Side-chain substitutions in a minibinder against PrtN

A small helical alanine stands out among the long, charged arginines on one face of the pyocin activator protein PrtN, from Gammaproteobacteria. This face is the target for a minibinder of 94 residues. All structures here are computed, and every binding outcome is a prediction drawn from a modelled interface rather than a measurement.

Target sequence: MTTSSLADLLERNLLARYGAPLLCGDDLRSALGYPSVEALRQAIARGTVPVPVFAVEHRRGKFALTKDVAAWLAKLRQGAEFPALS

Starting binder sequence: PSEAERALERLVEASERFKRASPLPDAQGAVKFGEAFFEGVREGPAPPYVFDAFEEELEDAAEEVRGDPEARRALREFRRALREFRDAWERERQ

A model of the two together, with the target as the first chain:
């Protein structure tokens, strides 16, 4: 499975789970794998969040595209380089 | 030290003064955000969204301390120091 096709699969799964093309708050925390909203907040402050993060006009909080989270997850899995489980 | 480095020192001092001025949760949260921010900018360039996130933290703190004149004064200094740092930081990127 290519990284691009894995990213498409992951995007579909994330859309099914979260119901939105845009993630924020606890959904973004969960999708990126941070143990708490505070941990995500600290990563935002340090500038170390692994996907593009942005504000939306008239909305509080910081957002990321579900597509970008899926792409990041696919790259992370590809980089692990371990034997197939099948 | 560069203009941005001096502005960062003033920002850190303003953050410390605000920390002492209010024990309330949003005020302390903004200070803690700032401490992580200071570590981040010392290691590399801050993405623009981080400055916007910091202003949002300070706005939450402003709402929380609106009835406390001393905390409000310290917060005004903190917000000013952040704007001065952002301006100096951006000038160094030109």
């Amino acid at each position: 499975m290519t990284t691009s096709s894995l990213a498409d699969l992951l995007e579909r799964n994330l859309l099914a789970r979260y119901g939105a093309p845009l993630l924020c708050g606890d959904d973004l925390r969960s999708a990126l794998g941070y143990p708490s909203v505070e941990a995500l907040r600290q990563a935002i402050a340090r500038g170390t969040v692994p996907v593009p993060v942005f504000a939306v006009e008239h909305r509080r909080g910081k957002f990321a595209l579900t597509k970008d989270v899926a792409a990041w997850l696919a790259k992370l899995r590809q980089g692990a380089e371990f034997p197939a489980l099948s | 030290p560069s203009e941005a480095e001096r502005a960062l020192e003033r920002l850190v001092e303003a953050s410390e003064r605000f920390k002492r001025a209010s024990p309330l949760p949003d005020a302390q949260g903004a200070v803690k955000f700032g401490e992580a921010f200071f570590e981040g900018v010392r290691e590399g360039p801050a993405p623009p969204y981080v400055f916007d996130a910091f202003e949002e933290e300070l706005e939450d703190a402003a709402e929380e301390v609106r009835g406390d004149p001393e905390a409000r004064r310290a917060l005004r200094e903190f917000r000013r120091a952040l704007r001065e740092f952002r301006d100096a930081w951006e000038r160094e990127r030109q």

The alanine is the target's Ala45, which shares a helix with Arg41, Ile44 and Arg46, while a target loop presents Arg60 and Lys62. The binder meets this surface with its second and third helices. Each variant is compared with the parent sequence, meaning the best design up to that point, and all substitutions are in the binder.

1. Against the target, Ala36Asp/Pro45Lys makes for a better predicted binder. Ala36, in the second helix, rests against the target's Arg46; aspartate forms a salt bridge with that arginine and also lies against target Gln42. In the binder's loop, Pro45 has no steady contact, whereas lysine grazes target Arg46, Gly47 and Thr48. A salt bridge from binder Lys32 to target Glu38 is lost. The new charge pair is a plausible source of the gain, but the two substitutions are not tested separately. Both enter the parent sequence.

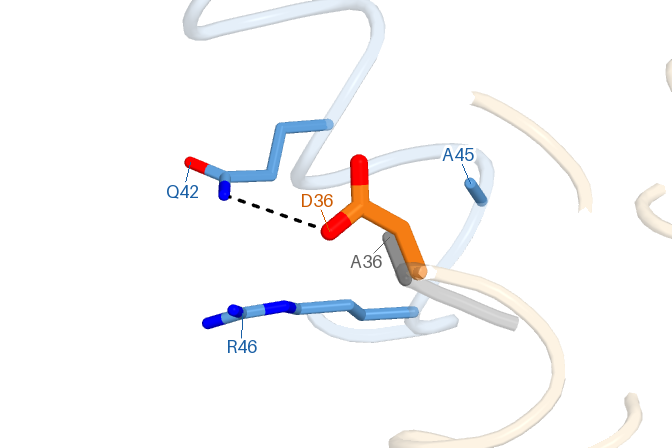
Ala36Asp beside target Gln42, Ala45 and Arg46, with the old side chain in gray, the new one in orange and target residues in blue. Dashes in these pictures mark polar contacts in a single prediction; the discussion ignores those that don't recur across predictions.

2. The predicted affinity of the Val50Gly variant, set against the parent sequence, comes out far behind. Val50, in the third helix, sits against the target's Ala45, and with glycine the binder has no reliable placement. Glycine removes the nonpolar side chain and tends to destabilize helices, and either effect could be responsible. Valine stays.

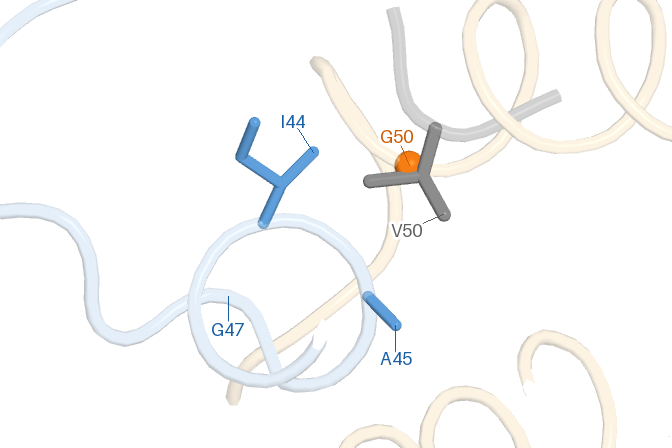
Val50Gly with target Ile44, Ala45 and Gly47.

3. The Ala53Trp variant is expected to bind far less strongly. Ala53, in the third helix, lies against the target's Lys62, and the variant yields no dependable complex. A space that suits a methyl group probably cannot hold an indole ring, and the substitution is dropped.

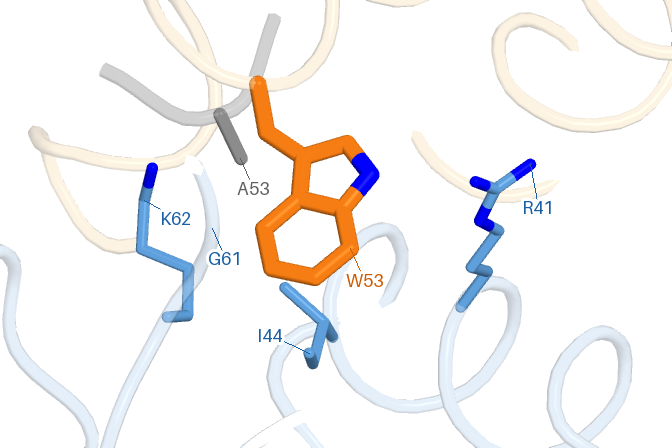
Ala53Trp with target Arg41, Ile44, Gly61 and Lys62.

4. Predicted affinity for the target after Phe33Tyr is greatly reduced. From the second helix, Phe33 covers the target's Arg41, Ile44 and Ala45, but with tyrosine the bound arrangement is uncertain. The only addition is a hydroxyl group, which may crowd the site or be buried without a hydrogen-bonding partner. Phenylalanine is retained.

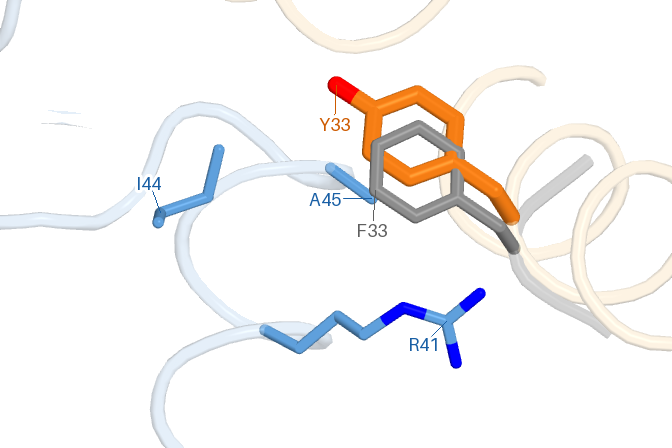
Phe33Tyr with target Arg41, Ile44 and Ala45.

5. Put simply, Val50Glu/Asp52Lys is predicted to make this binder hold the target far less tightly. In the parent's third helix, Val50 meets target Ala45, and Asp52 brushes target Ala55 and Lys62. The variant cannot be placed with confidence. Glutamate may bury a charge at a nonpolar contact, and lysine may be repelled by the target's Lys62, but their effects cannot be separated. Neither is kept.

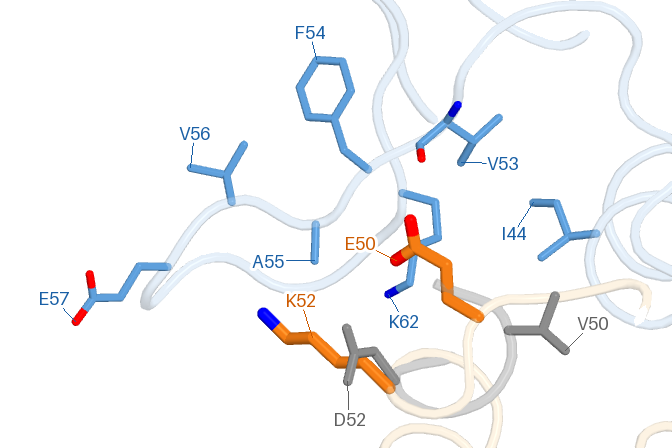
Val50Glu/Asp52Lys laid onto the parent's pose, with target Ile44, Val53, Phe54, Ala55, Val56, Glu57 and Lys62.

6. With Lys45Ile on the binder, computed binding is sharply down from the parent sequence. The loop lysine only skims target Arg46, Gly47 and Thr48, yet isoleucine leaves no well-defined complex. Such light contacts do not explain so large a loss; a branched, nonpolar residue may suit the loop's shape poorly. Lysine stays.

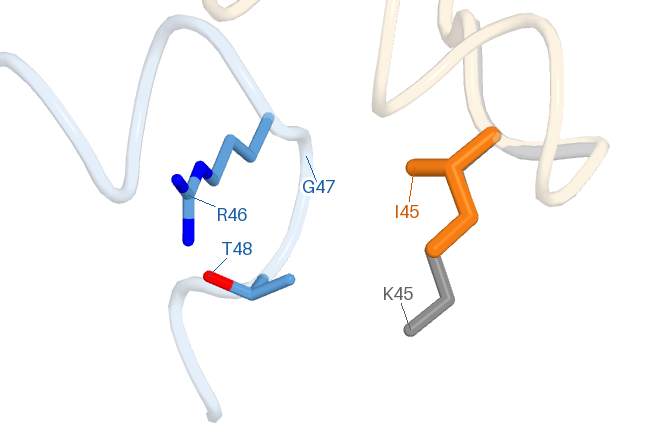
Lys45Ile laid onto the parent's pose, with target Arg46, Gly47 and Thr48.

7. Against the target, Phe37Ile/Tyr49Phe makes for a far worse predicted binder. Phe37, in the second helix, just reaches target Ala45, while Tyr49, in the third, presses on target Ile44 and Val53. No trustworthy arrangement emerges for the variant. Losing the ring at position 37 could disturb the binder's own packing, and losing the hydroxyl at position 49 removes a potential hydrogen-bonding group. Either might matter, and both substitutions are discarded.

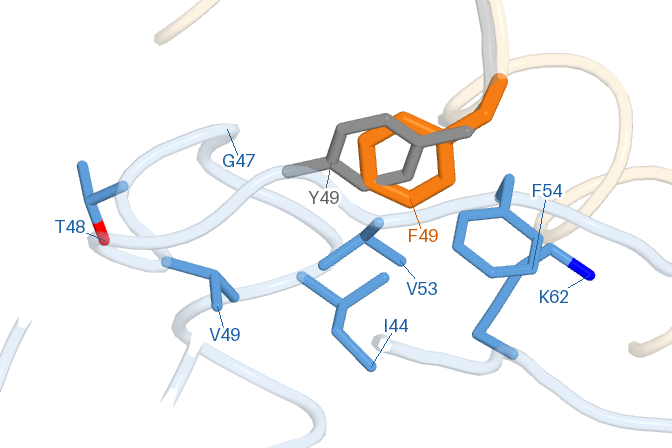
Tyr49Phe laid onto the parent's pose, with target Ile44, Gly47, Thr48, Val49, Val53, Phe54 and Lys62.

8. The modelled affinity of the Lys45Asp/Asp60Leu variant comes out far behind that of the parent sequence. One substitution reverses the charge of the loop residue near target Arg46, Gly47 and Thr48. The other removes the third-helix carboxylate that pairs with target Arg60. The variant's position on the target is unresolved, and the loss cannot be assigned to either change alone. The parent sequence stands.

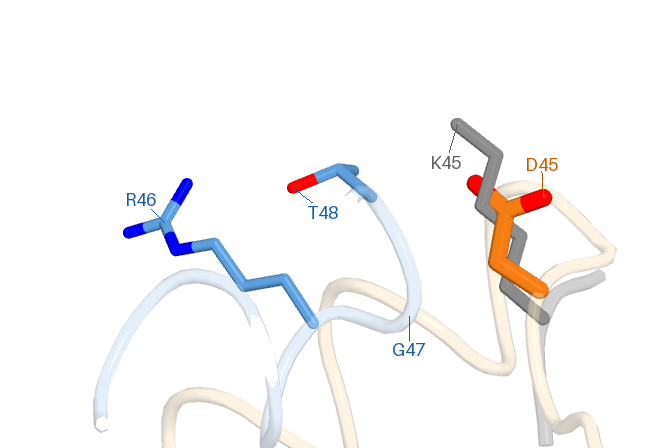
Lys45Asp with target Arg46, Gly47 and Thr48.

9. The Asp60Tyr variant is expected to bind about as strongly as the parent sequence. Tyrosine gives up the salt bridge to target Arg60, but lies along that arginine and hydrogen-bonds to the backbone of target Gly61. Elsewhere, binder Asp26 takes over the pairing with Arg60, binder Glu39 settles against target Arg46, and binder Tyr49 trades packing on target Ile44 for a hydrogen bond to the backbone of target Val49. Binder Glu56 loses its contacts with target Arg60 and Gly61. Gains and losses appear to cancel, and aspartate is retained.

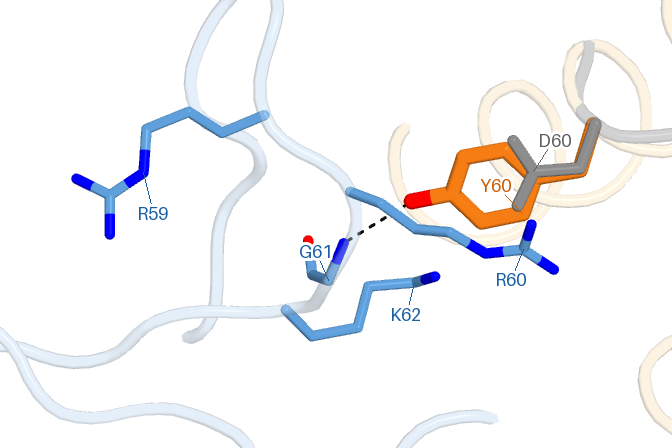
Asp60Tyr, with the parent laid onto the variant's pose, beside target Arg59, Arg60, Gly61 and Lys62.

10. Computed affinity for the target after Glu39Trp is greatly reduced. Glu39, in the second helix, forms a salt bridge with the target's Arg46, and the tryptophan variant finds no convincing fit. Lost charge, added bulk or both could account for this. The substitution is not kept.

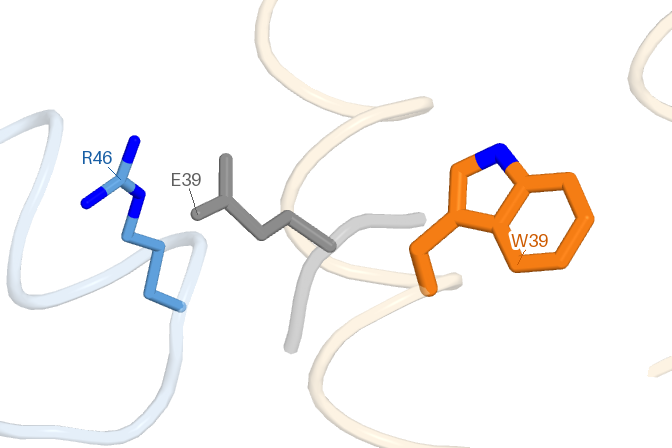
Glu39Trp laid onto the parent's pose, with target Arg46.

11. Glu39Met is predicted to make the binder stick to the target much less tightly. The same salt bridge to target Arg46 is removed, and the complex is again poorly defined. Methionine is flexible and close to glutamate in size, so the missing negative charge is a better common explanation for the two variants than bulk. Glutamate stays.

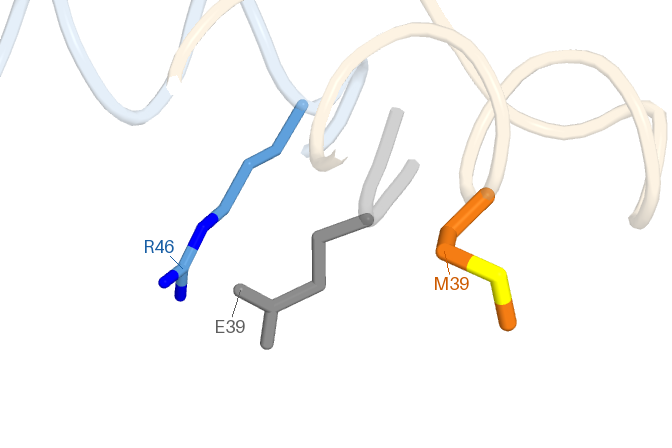
Glu39Met laid onto the parent's pose, with target Arg46.

12. With Lys45Arg on the binder, predicted binding is about level with the parent sequence. Where lysine makes only glancing contact, arginine hydrogen-bonds to the backbone of target Arg46, while binder Phe33 loses its packing against target Arg41. These changes may offset each other. The loop position seems to accept either long, basic side chain, and lysine remains in the parent sequence.

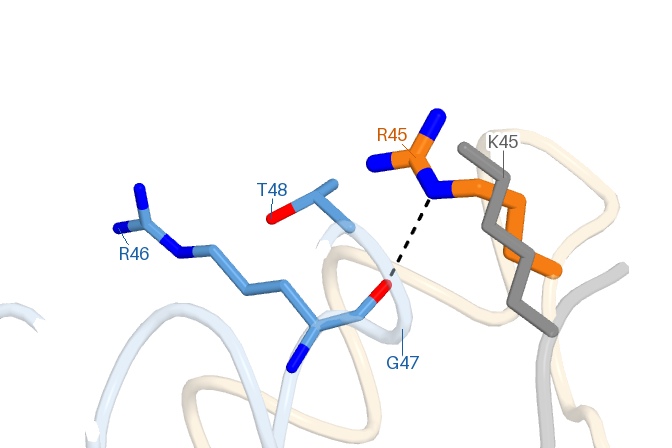
Lys45Arg with target Arg46, Gly47 and Thr48.

13. The Phe33Val variant is expected to bind far less strongly. The ring that spans target Arg41, Ile44 and Ala45 is gone, and no reliable placement remains. Valine is probably too short to cover this patch, and it is less favorable in a helix. Together with the tyrosine result, this suggests a site sensitive to both size and polarity. Phenylalanine stays.

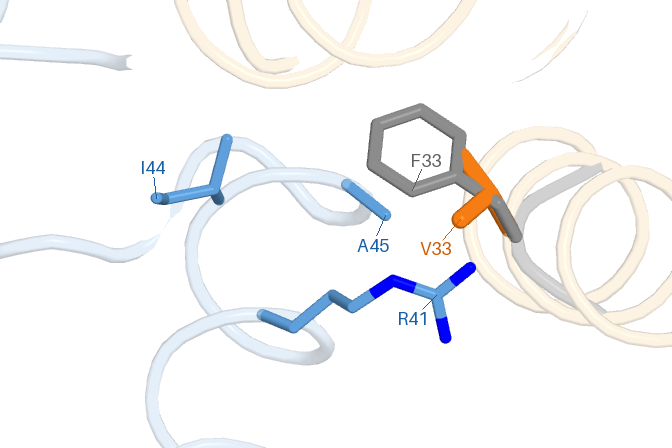
Phe33Val laid onto the parent's pose, with target Arg41, Ile44 and Ala45.

14. Modelled affinity after Glu39Tyr/Glu57Trp is sharply reduced. In the parent, Glu39 pairs with target Arg46, and Glu57, in the third helix, pairs with target Arg41. Aromatic side chains can form neither salt bridge, and the binding mode becomes uncertain. Since other replacements of Glu39 are damaging alone, this variant says little about position 57 itself. Both substitutions are dropped.

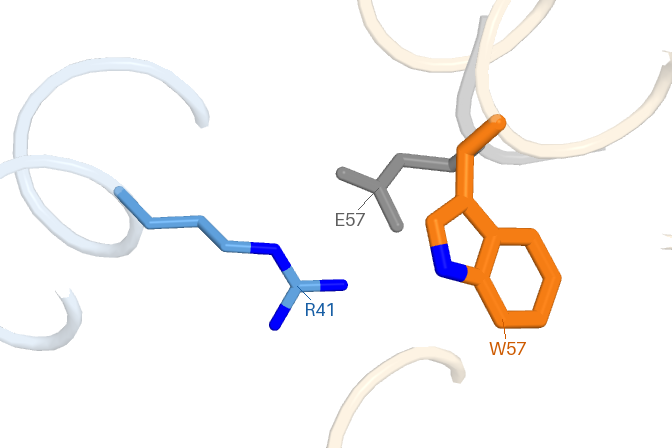
Glu57Trp laid onto the parent's pose, with target Arg41.

15. Against the target, Val50Ala makes for a better predicted binder. Valine packs against target Ala45, whereas alanine only lightly touches target Ile44 and Ala45. The new interactions lie elsewhere: binder Glu39 rests against target Arg46, binder Glu43 forms a salt bridge with that arginine, and binder Tyr49 reaches target Lys62. A methyl group may let the surrounding surfaces settle together while preserving the helical stability that glycine lacks. Ala50 joins the parent sequence.

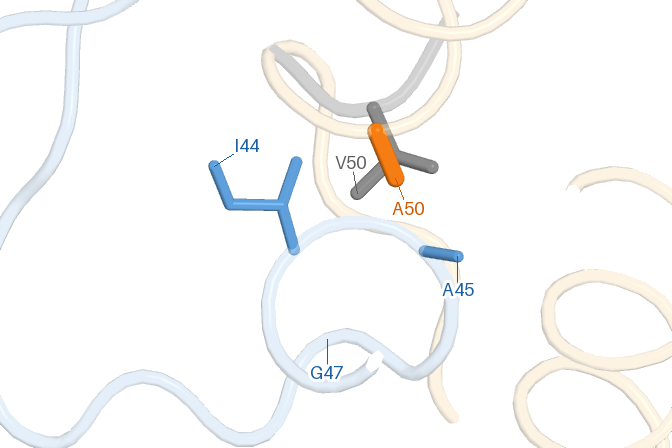
Val50Ala with target Ile44, Ala45 and Gly47.

16. The predicted affinity of the Glu43Tyr variant, set against the new parent sequence, comes out ahead. Glu43, in the second helix, pairs with target Arg46, but tyrosine makes no lasting contact with the target. The packing of binder Glu39 on target Arg46 and of binder Tyr49 on target Lys62 also disappears. The contacts therefore do not explain the gain, which might arise within the binder itself. Tyr43 is carried forward.

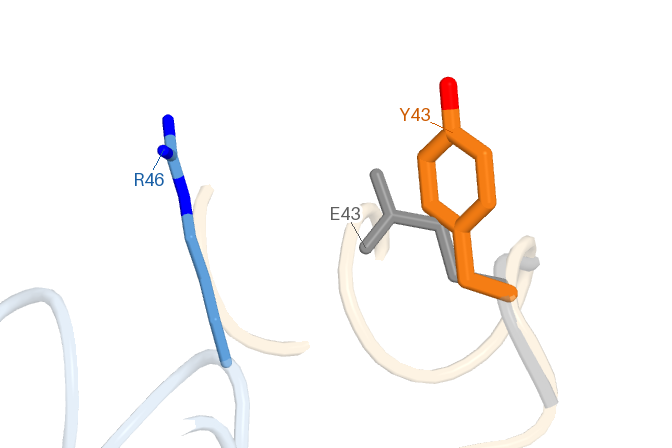
Glu43Tyr with target Arg46.

17. Put simply, Phe37Ile/Glu57Gln is predicted to loosen the binder's hold on the target greatly. The parent's Phe37 grazes target Ala45 and its Glu57 pairs with target Arg41; the variant has no dependable bound structure. Glutamine keeps the shape of glutamate without the charge, which could weaken the attraction to arginine. However, Phe37Ile also occurs in variant 7 and could underlie both losses. Neither substitution is kept.

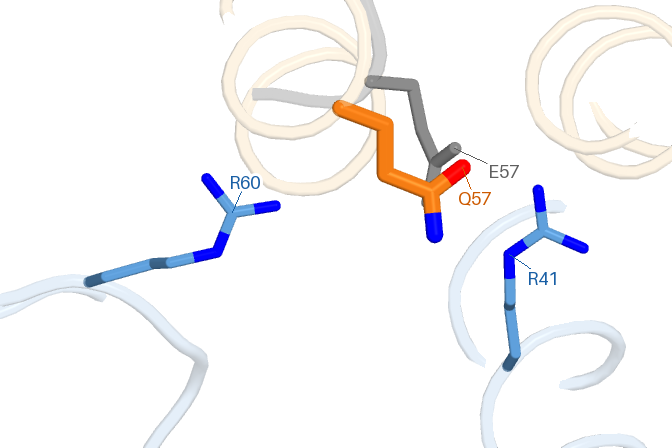
Glu57Gln laid onto the parent's pose, with target Arg41 and Arg60.

The best design overall is variant 16, which carries Ala36Asp/Glu43Tyr/Pro45Lys/Val50Ala. It is predicted to bind far better than the starting design, and its interface is modelled with confidence.

Final binder sequence: PSEAERALERLVEASERFKRASPLPDAQGAVKFGEDFFEGVRYGKAPPYAFDAFEEELEDAAEEVRGDPEARRALREFRRALREFRDAWERERQ

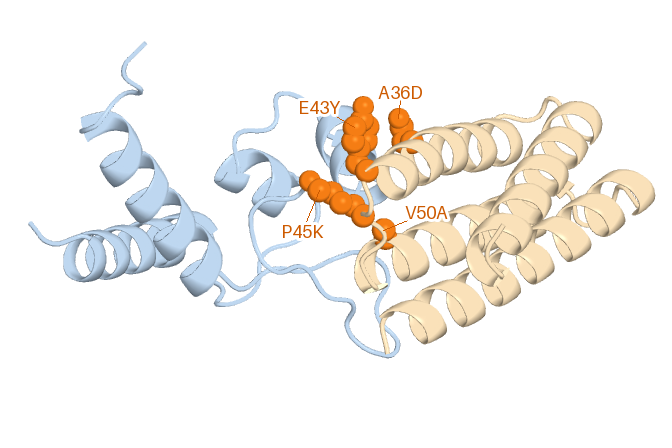
The whole final complex, with the target in pale blue, the binder in pale orange and the side chains that differ from the start as orange spheres.

For this target, the predictions favor a closely fitted nonpolar center bordered by acidic side chains. At the center, binder Phe33 covers target Arg41, Ile44 and Ala45. Binder Tyr49 lies against target Ile44, Gly47, Val49 and Val53, and hydrogen-bonds to the backbone of that Val49. Alanine is the preferred residue among those tried at binder positions 50 and 53. The backbone of binder Gly29 adds a hydrogen bond to target Arg41, and binder Pro47 rests on target Gly47.

Around this center, binder carboxylates meet the target's basic residues: Asp36 pairs with Arg46, Glu56 with Lys62, Glu57 with Arg41, and Asp60 with Arg60, although tyrosine serves about equally well at binder position 60. The predictions also favor keeping the binder's Glu39, even though its salt bridge is not among the final design's main contacts. Away from the main contacts, they favor tyrosine at binder position 43 and lysine or arginine at 45.

The substitutions they disfavor are tyrosine or valine at binder position 33, tryptophan or methionine at 39, isoleucine at 45, glycine at 50 and tryptophan at 53. Replacements of the binder's Phe37, Tyr49, Asp52 and Glu57 are tested only in pairs, all with large predicted losses, so these residues are best retained until single substitutions show what each contributes.